# Nanobody design against a Bacilli phosphoglycerate mutase

The target is a phosphoglycerate mutase from Bacilli, or possibly one domain of it.

Target sequence: MIKIVYLMRHGQTLFNELKKVQGWCDSPLTELGKEQARQARKYFQSQGIQFGQAYASTQERACDTLEIVCDLPYQRKKGLKEWNFGRFEGEPEFLNPALPYGDFFVYYGGESQEQLMQRMNDTMQAIMQEVNNDLPTLVVSHGAACRNFMRVWEEFAKTDTHQRLGNCCILKFAYEDEKFILLEIVNPNEAEKK

Starting nanobody (VHH, 117 residues): EVQLVESGGGLVQPGGSLTLSCAASGFTFSDANMAWYRQAPGKKRELVAFISDDGRTLYMDSVKGRFTISRDNAKNSVYLQMNSLRAEDTAVYYCAATFYEENYASWGQGTLVTVSS

Predicted starting complex, target first:
């Protein structure tokens, strides 16, 4: 049975606007962030998508985004949290090292890239193994978390993975034989700004 | 798709100057952090200069005072003014767009700078 999951980045937050490092710390959605979430909701409605289940990171910015996007009760999963940047949390983001980060933040009390990839993959696998119906799943997480989950499965991707993952971007995956196949990346807010 | 095209490389004598340019397309340029990296033969690619979307700059120690990064959002372009060039500055120079919140960077194909007498 092929299952469908939509993995989504949260809407713009105050720290996104201020360009501050935001991993395990949190800040509220901006008014633009709320509007971005409303546009994502409109996108799903326009596609006739009715979710069977919904999940979010335990971080409030992801929960608040999900609550705007759909009306379902949802489960919170710690494994969907953003990259833990340790002592860099709240610092100006331009002070970050060059990409790729690798193990850099481990020295500062955070996570490695491999740790993030592993916990995102473990969490997404557990979520999809719980699904027992034909309806798609909504999962709301974070920018680097979504990117690194996509990297775990990039060899199976059916679309170009070298794209921006803006606020409220949507990654559509097919789940089959314990594999995630990226079908499409949608940026519902980009079309409106054109 | 994000596209970055570098130009302005070439052969220059020690103490000379060059201006590198990078034309960007496929994204909202004013939202992006831009950087120049370089890679000399047999060495790892290293950050040379960085400019944020709001114009804040950082430089590697060896180029401070000699190199200046700048951006022109109206032209979707980033520049590296390189003065007082030394043989050690010989490398392929790459333009990069970095989106920290998305853990993503896009790279140009590079432009060769050779500093030799």
């Amino acid at each position: 049975m092929i299952k469908i999951v939509y993995l989504m980045r949260h809407g713009q937050t105050l720290f996104n606007e201020l360009k501050k490092v935001q991993g395990w710390c949190d800040s509220p959605l901006t008014e633009l962030g709320k509007e971005q979430a409303r546009q994502a909701r409109k996108y799903f409605q326009s596609q006739g998508i009715q979710f069977g289940q919904a999940y979010a990171s335990t971080q409030e910015r992801a929960c608040d985004t999900l609550e705007i996007v759909c009306d379902l009760p949802y489960q919170r999963k710690k494994g969907l949290k953003e990259w833990n940047f340790g002592r860099f949390e709240g610092e100006p983001e331009f002070l970050n090292p060059a990409l790729p980060y690798g193990d850099f933040f481990v020295y500062y009390g955070g996570e490695s890239q491999e740790q993030l990839m592993q916990r995102m993959n473990d969490t997404m696998q557990a979520i999809m193994q719980e699904v027992n119906n034909d309806l798609p799943t909504l999962v709301v997480s974070h920018g680097a978390a979504c990117r690194n989950f996509m990297r775990v499965w990039e060899e199976f991707a059916k679309t170009d993975t070298h794209q921006r993952l803006g606020n409220c971007c949507i990654l559509k995956f097919a789940y089959e034989d314990e594999k995630f196949i990226l079908l499409e990346i949608v940026n519902p807010n980009e079309a409106e700004k054109k | 798709e994000v596209q970055l095209v570098e130009s302005g490389g070439g052969l220059v004598q020690p103490g000379g100057s060059l201006t590198l340019s990078c034309a960007a397309s496929g994204f909202t340029f004013s939202d992006a952090n831009m950087a120049w990296y370089r890679q000399a033969p047999g060495k790892k690619r290293e950050l040379v200069a960085f400019i944020s979307d709001d114009g804040r700059t950082l430089y590697m120690d060896s180029v401070k005072g000699r190199f200046t990064i700048s951006r022109d959002n109206a032209k979707n372009s980033v520049y590296l003014q390189m003065n007082s060039l030394r043989a050690e500055d010989t490398a392929v120079y790459y333009c990069a767009a970095t989106f920290y919140e998305e853990n993503y960077a896009s790279w140009g194909q590079g432009t060769l700078v050779t500093v030799s007498s």

The target site is rich in arginine, with Arg9 on a strand, Arg147 and Arg151 on a helix, and Arg164 in a loop. It also includes Lys19 and a stretch from Glu93 to Tyr101. The nanobody approaches mainly through CDR3, with support from CDR2.

Numbering is sequential along each chain rather than by an antibody scheme, and every substitution is in the binder. Nothing here has been assayed: all structures and effects on binding are model predictions.

## 1. Positions 101 and 104

The substitutions are Glu101 to Tyr and Tyr104 to Ser, both in CDR3. Glu101 forms a salt bridge with target Arg9, while Tyr104 rests against target Arg147, His162 and Gln163. By the model, this design is far less likely to bind than the start.

The new tyrosine hydrogen-bonds to the target backbone at Phe15 and Lys20, and the serine keeps only target Arg147. The lost charge pair and reduced packing may both matter.

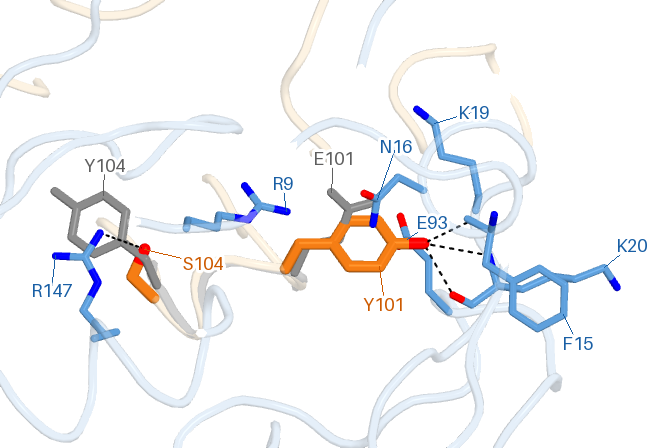
Glu101 to Tyr and Tyr104 to Ser near target Arg9 and Arg147, with old side chains gray, new ones orange and target residues blue. Only one of the repeated predictions is pictured each time, with dashes for its possible hydrogen bonds; the description keeps to bonds found in a majority of the models.

## 2. Positions 99, 100, 101 and 103

The starting design receives Phe99 to Trp, Tyr100 to Phe, Glu101 to Asp and Asn103 to Gly. On the target, the old residues respectively touch Arg164; Glu93, Phe94 and Asn96; Arg9; and a patch including Asn148 and Arg151. The set is predicted to strengthen binding and becomes the best design so far.

Asp101 pairs with both target Arg9 and Arg164 and no longer sits close to the like charge of target Glu93. That may explain the gain despite the hydrogen bonds lost at 103, although this design cannot separate the four effects.

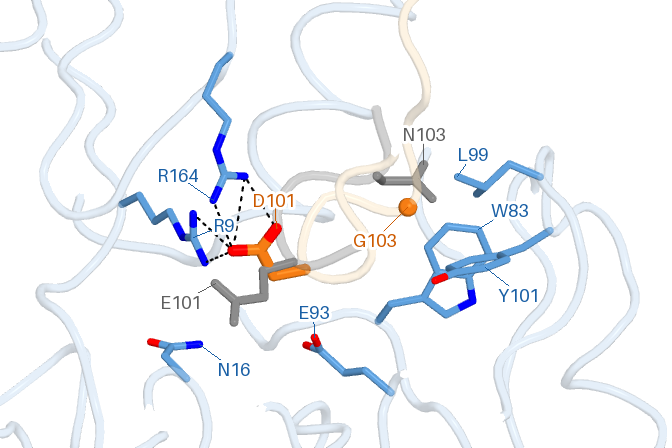
Glu101 to Asp and Asn103 to Gly near target Arg9, Trp83, Glu93 and Arg164.

## 3. Positions 58, 101, 102 and 104

This design combines Leu58 to Ala in CDR2 with Asp101 to Glu, Glu102 to His and Tyr104 to Met. Leu58 touches target Phe94, the two acids engage target Arg9, Arg147 and Arg164, and Tyr104 hydrogen-bonds to target His162. Predicted binding weakens sharply.

No reliable pose emerges, but losing the negative charge at 102 is a plausible contributor.

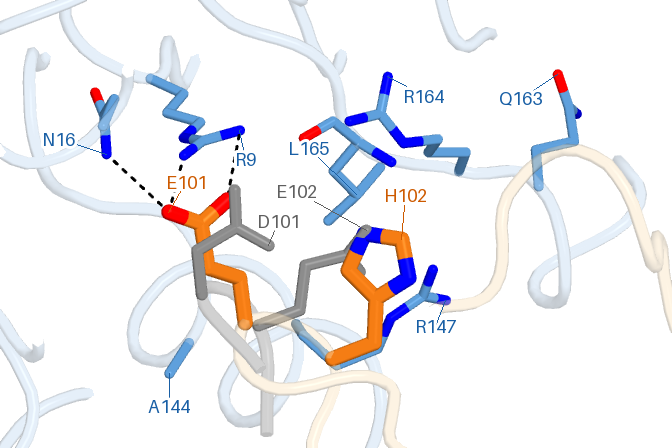
Glu102 to His and Asp101 to Glu near target Arg9, Arg147 and Arg164.

## 4. Positions 99, 101, 103 and 104

Next come Trp99 to Ser, Asp101 to Arg, Gly103 to Ala and Tyr104 to His. Trp99 and Asp101 both meet target Arg164, Gly103 makes little contact, and Tyr104 lies against target Arg147. The model finds binding far less likely.

It cannot place the nanobody with confidence. An arginine facing the target's arginines would probably be repelled.

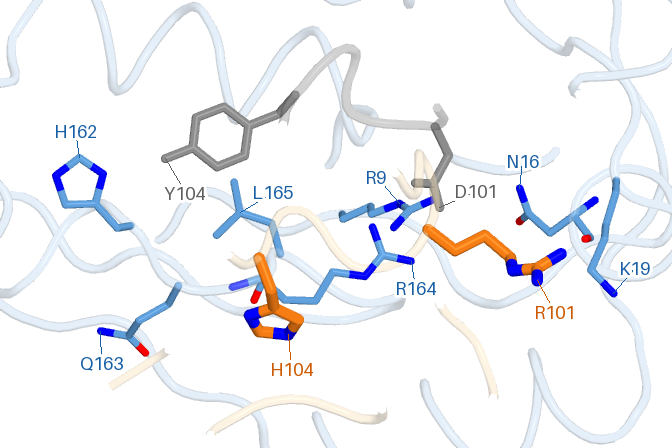
Asp101 to Arg and Tyr104 to His, laid onto the earlier pose, near target Arg9, His162 and Arg164.

## 5. Positions 50, 100, 103 and 104

The substitutions are Phe50 to Tyr in CDR2, Phe100 to Tyr, Gly103 to Glu and Tyr104 to Ser. The old residues meet target Phe94, Glu93, Ala144 (faintly) and Arg147, respectively. Together the changes are predicted to weaken binding greatly.

Glu103 gains a salt bridge with target Arg151, but the pose shifts, Asp101 nears target Glu93, and the bond to target His162 disappears. The added charge pair apparently cannot offset these disturbances.

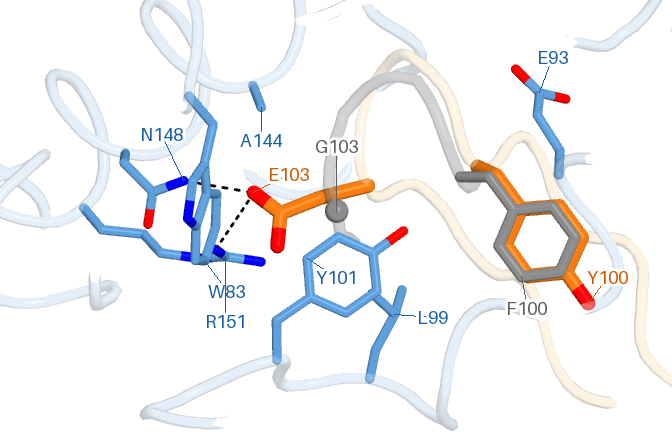
Gly103 to Glu and Phe100 to Tyr near target Glu93, Asn148 and Arg151.

## 6. Position 99

Trp99 to Phe restores the starting residue where the tryptophan leans on target Arg164. This design is less likely to bind, by the model.

Phenylalanine touches the same arginine, so the contacts do not explain the difference. The larger indole ring may cover it better.

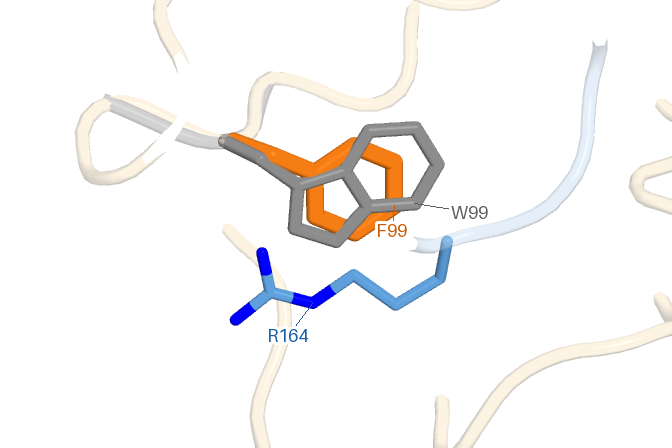
Trp99 to Phe beside target Arg164.

## 7. Positions 100, 101, 102 and 106

CDR3 takes Phe100 to Met, Asp101 to Leu, Glu102 to Asp and Ser106 to Lys. Phe100 touches target Glu93 and Asn96, the acids hold three target arginines, and Ser106 grazes target His162. Binding is predicted to be much weaker.

There is no dependable pose to inspect. Removing one acid and shortening the other probably disrupts the salt bridges.

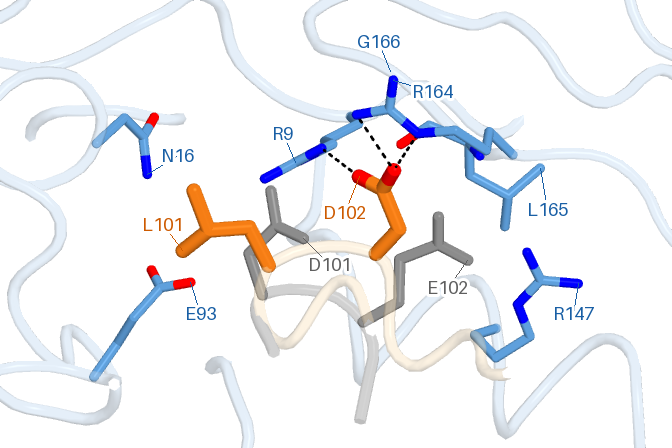
Glu102 to Asp and Asp101 to Leu near target Arg9, Arg147 and Arg164.

## 8. Positions 101 and 102

Asp101 to Glu and Glu102 to Asp exchange the acids. Beforehand, both pair with target Arg164, the first also with target Arg9 and the second with target Arg147. The exchange makes binding far less likely, by the model.

Glu101 keeps its salt bridges but approaches target Glu93, while Asp102 loses target Arg164. Net charge is unchanged, so side-chain length appears to matter.

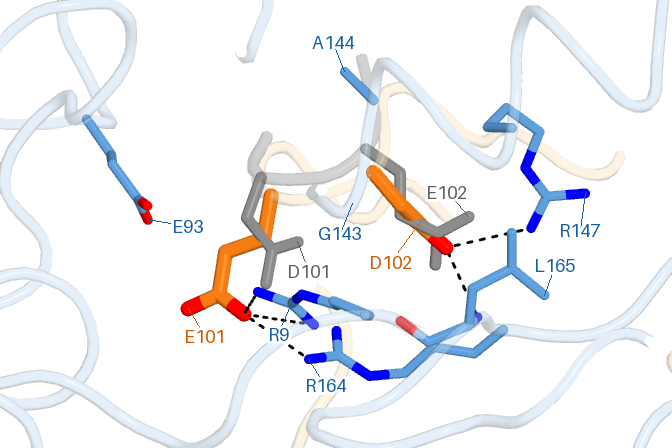
Asp101 to Glu and Glu102 to Asp near target Arg9, Glu93, Arg147 and Arg164.

## 9. Positions 103 and 104

Gly103 to Ile accompanies Tyr104 to Leu. The glycine brushes target Leu99, Tyr101 and Ala144, and the tyrosine engages target Arg147 and His162. The pair is predicted to weaken binding severely.

The model settles on no clear pose. Isoleucine may crowd the loop, and leucine's side chain cannot replace the tyrosine's hydrogen bond.

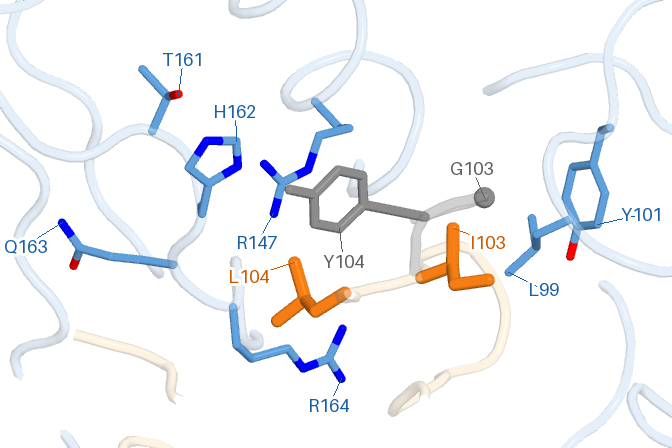
Tyr104 to Leu and Gly103 to Ile, laid onto the earlier pose, near target Leu99, Arg147 and His162.

## 10. Positions 98 and 100

Thr98 to Val and Phe100 to Pro alter CDR3 residues that touch target Leu99 and target Glu93 and Asn96, respectively. Predicted binding is about the same, and neither substitution is kept here.

Valine still meets target Leu99. Proline loses target Asn96 but retains the backbone hydrogen bond to target Tyr101, suggesting that the aromatic ring is dispensable.

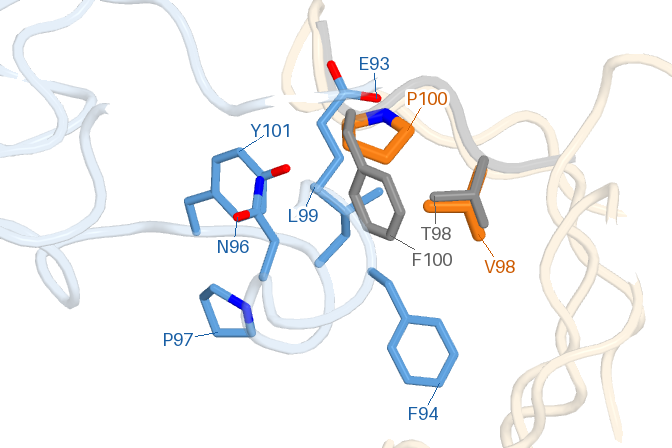
Phe100 to Pro and Thr98 to Val near target Glu93, Leu99 and Tyr101.

## 11. Positions 99 and 102

Trp99 to Gln and Glu102 to Leu replace the ring on target Arg164 and the acid bridging target Arg147 and Arg164. By the model, binding becomes much less likely.

Glutamine adds a hydrogen bond to the backbone of target Leu165, while leucine offers only packing. The missing salt bridges are a likely cause, perhaps along with the lost indole.

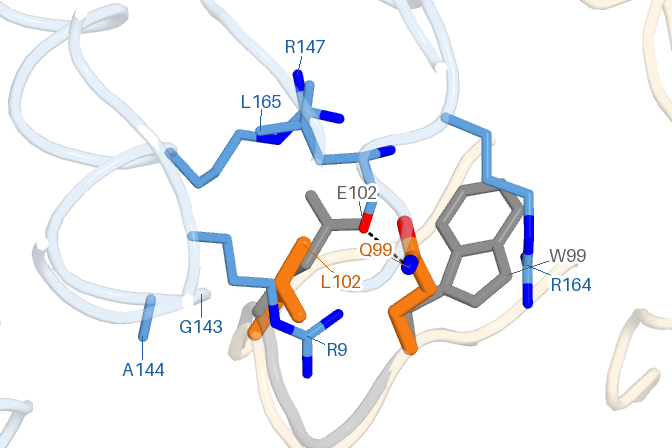
Glu102 to Leu and Trp99 to Gln near target Arg147, Arg164 and Leu165.

## 12. Position 102

Glu102 to Phe is tried alone. Besides its two salt bridges, the glutamate hydrogen-bonds to the backbone of target Leu165. The substitution is predicted to weaken binding greatly.

No trustworthy pose results. A bulky, uncharged ring seems poorly suited to a spot between arginines.

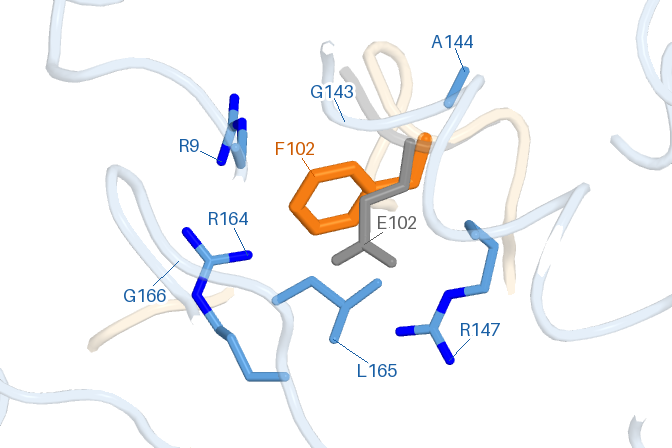
Glu102 to Phe near target Arg147, Arg164 and Leu165.

## 13. Positions 101 and 104

Asp101 to Trp and Tyr104 to Met change the partner of target Arg9 and Arg164 and that of target Arg147 and His162. The model rates this design far less likely to bind.

Its placement is uncertain, though lost charge, added bulk and the missing tyrosine could each contribute.

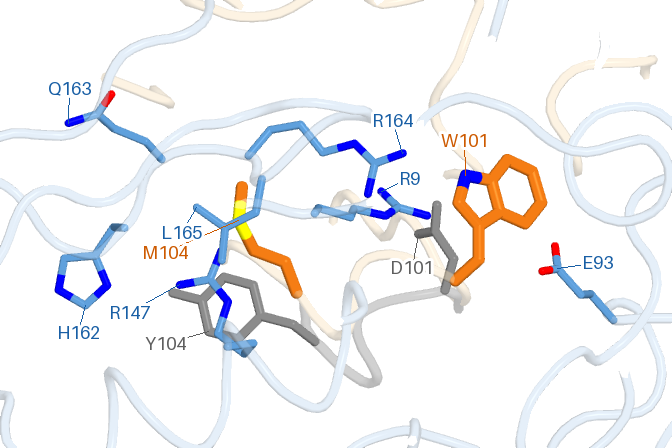
Asp101 to Trp and Tyr104 to Met, laid onto the earlier pose, near target Arg9, Arg147 and His162.

## 14. Position 54

Asp54 to Glu lengthens a CDR2 residue with no lasting target contact. It is predicted to strengthen binding and joins the best design so far.

Glu54 only just reaches target Lys19, and Tyr104 gains packing against target His162. Attraction to the lysine may help, but such small contact changes give no firm explanation.

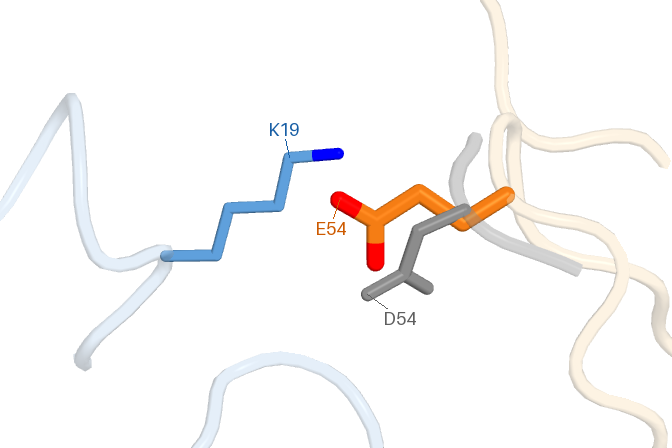
Asp54 to Glu beside target Lys19.

## 15. Positions 53, 100, 101 and 105

This design carries Asp53 to Pro in CDR2, Phe100 to Tyr, Asp101 to Thr and Ala105 to Val. Asp53 pairs with target Lys19 and Asp101 with two target arginines, while Phe100 touches target Glu93 and Ala105 target Leu99. Much weaker binding is predicted.

Proline makes no stable contact, and threonine holds target Arg9 by just a hydrogen bond. Losing the salt bridges of both aspartates probably dominates.

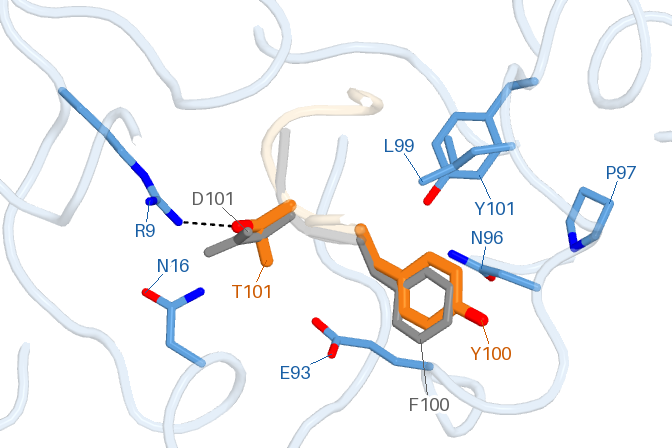
Asp101 to Thr and Phe100 to Tyr near target Arg9, Glu93 and Tyr101.

## 16. Positions 58 and 100

Leu58 to Lys is paired with Phe100 to Pro. The leucine rests on target Phe94, and the phenylalanine on target Glu93 and Asn96. The result is more likely to bind, by the model, and becomes the best design so far.

Lysine keeps the packing and adds hydrogen bonds to the target backbone at Phe94 and Asn96. Design 10 also contains Pro100 and changes little, so lysine is the likelier source of the gain, although it is never tested alone.

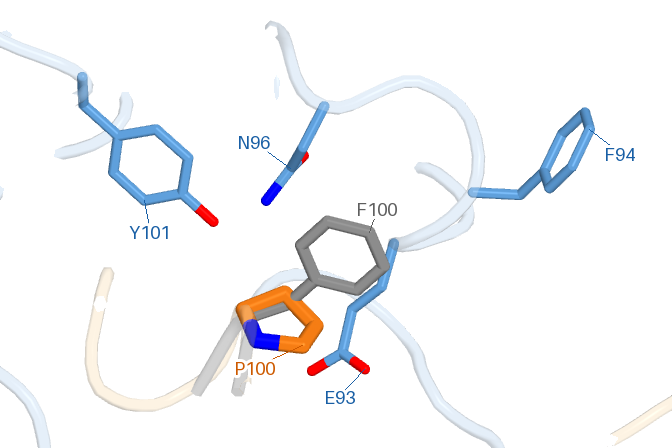
Phe100 to Pro near target Glu93, Phe94, Asn96 and Tyr101.

## 17. Positions 58 and 102

Lys58 to Phe and Glu102 to Leu replace the residues engaging target Phe94 and Asn96, and target Arg147 and Arg164. Predicted binding weakens markedly.

Phe58 finds no consistent partner, Leu102 forms no salt bridges, and Asp101 loses target Arg164. Hydrophobic side chains seem unable to stand in for these polar contacts.

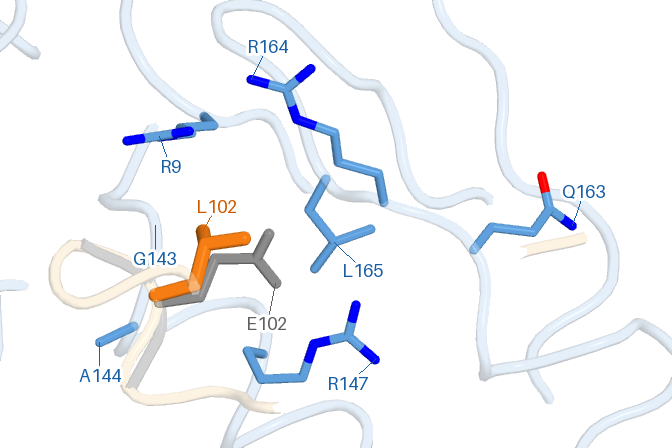
Glu102 to Leu near target Arg147, Arg164 and Leu165.

## The resulting design and what the target wants

Design 16 is the best overall and is far more likely to bind than the start, by the model. It carries Asp54 to Glu, Leu58 to Lys, Phe99 to Trp, Tyr100 to Pro, Glu101 to Asp and Asn103 to Gly.

Final sequence: EVQLVESGGGLVQPGGSLTLSCAASGFTFSDANMAWYRQAPGKKRELVAFISDEGRTKYMDSVKGRFTISRDNAKNSVYLQMNSLRAEDTAVYYCAATWPDEGYASWGQGTLVTVSS

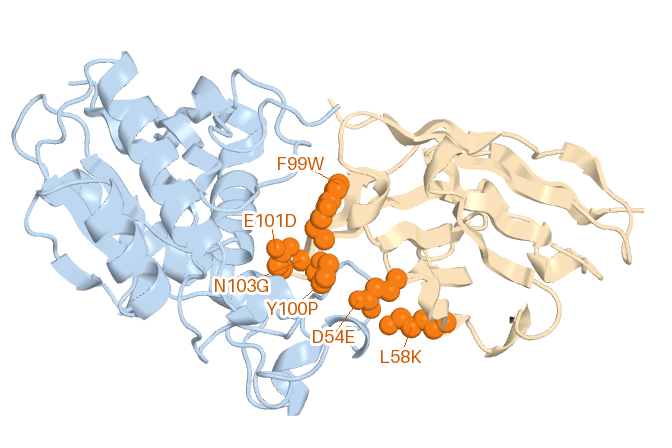
The final complex, with the target pale blue, the binder pale orange and side chains that differ from the start as orange spheres.

The predictions favor a short acid at binder position 101 and a longer one at 102, together engaging target Arg9, Arg147 and Arg164. Beside them, tryptophan is preferred to phenylalanine at 99, while 100 accepts phenylalanine or proline. Gly103 and Tyr104 appear worth keeping, though neither is varied alone. In CDR2, the favored design has acids at 53 and 54 near target Lys19, and a lysine at 58 that reaches the target backbone.

The predictions argue against neutralizing, reversing or exchanging the two CDR3 acids. They also suggest keeping negative charge away from target Glu93 and avoiding bulk at binder position 103, even when it adds contacts.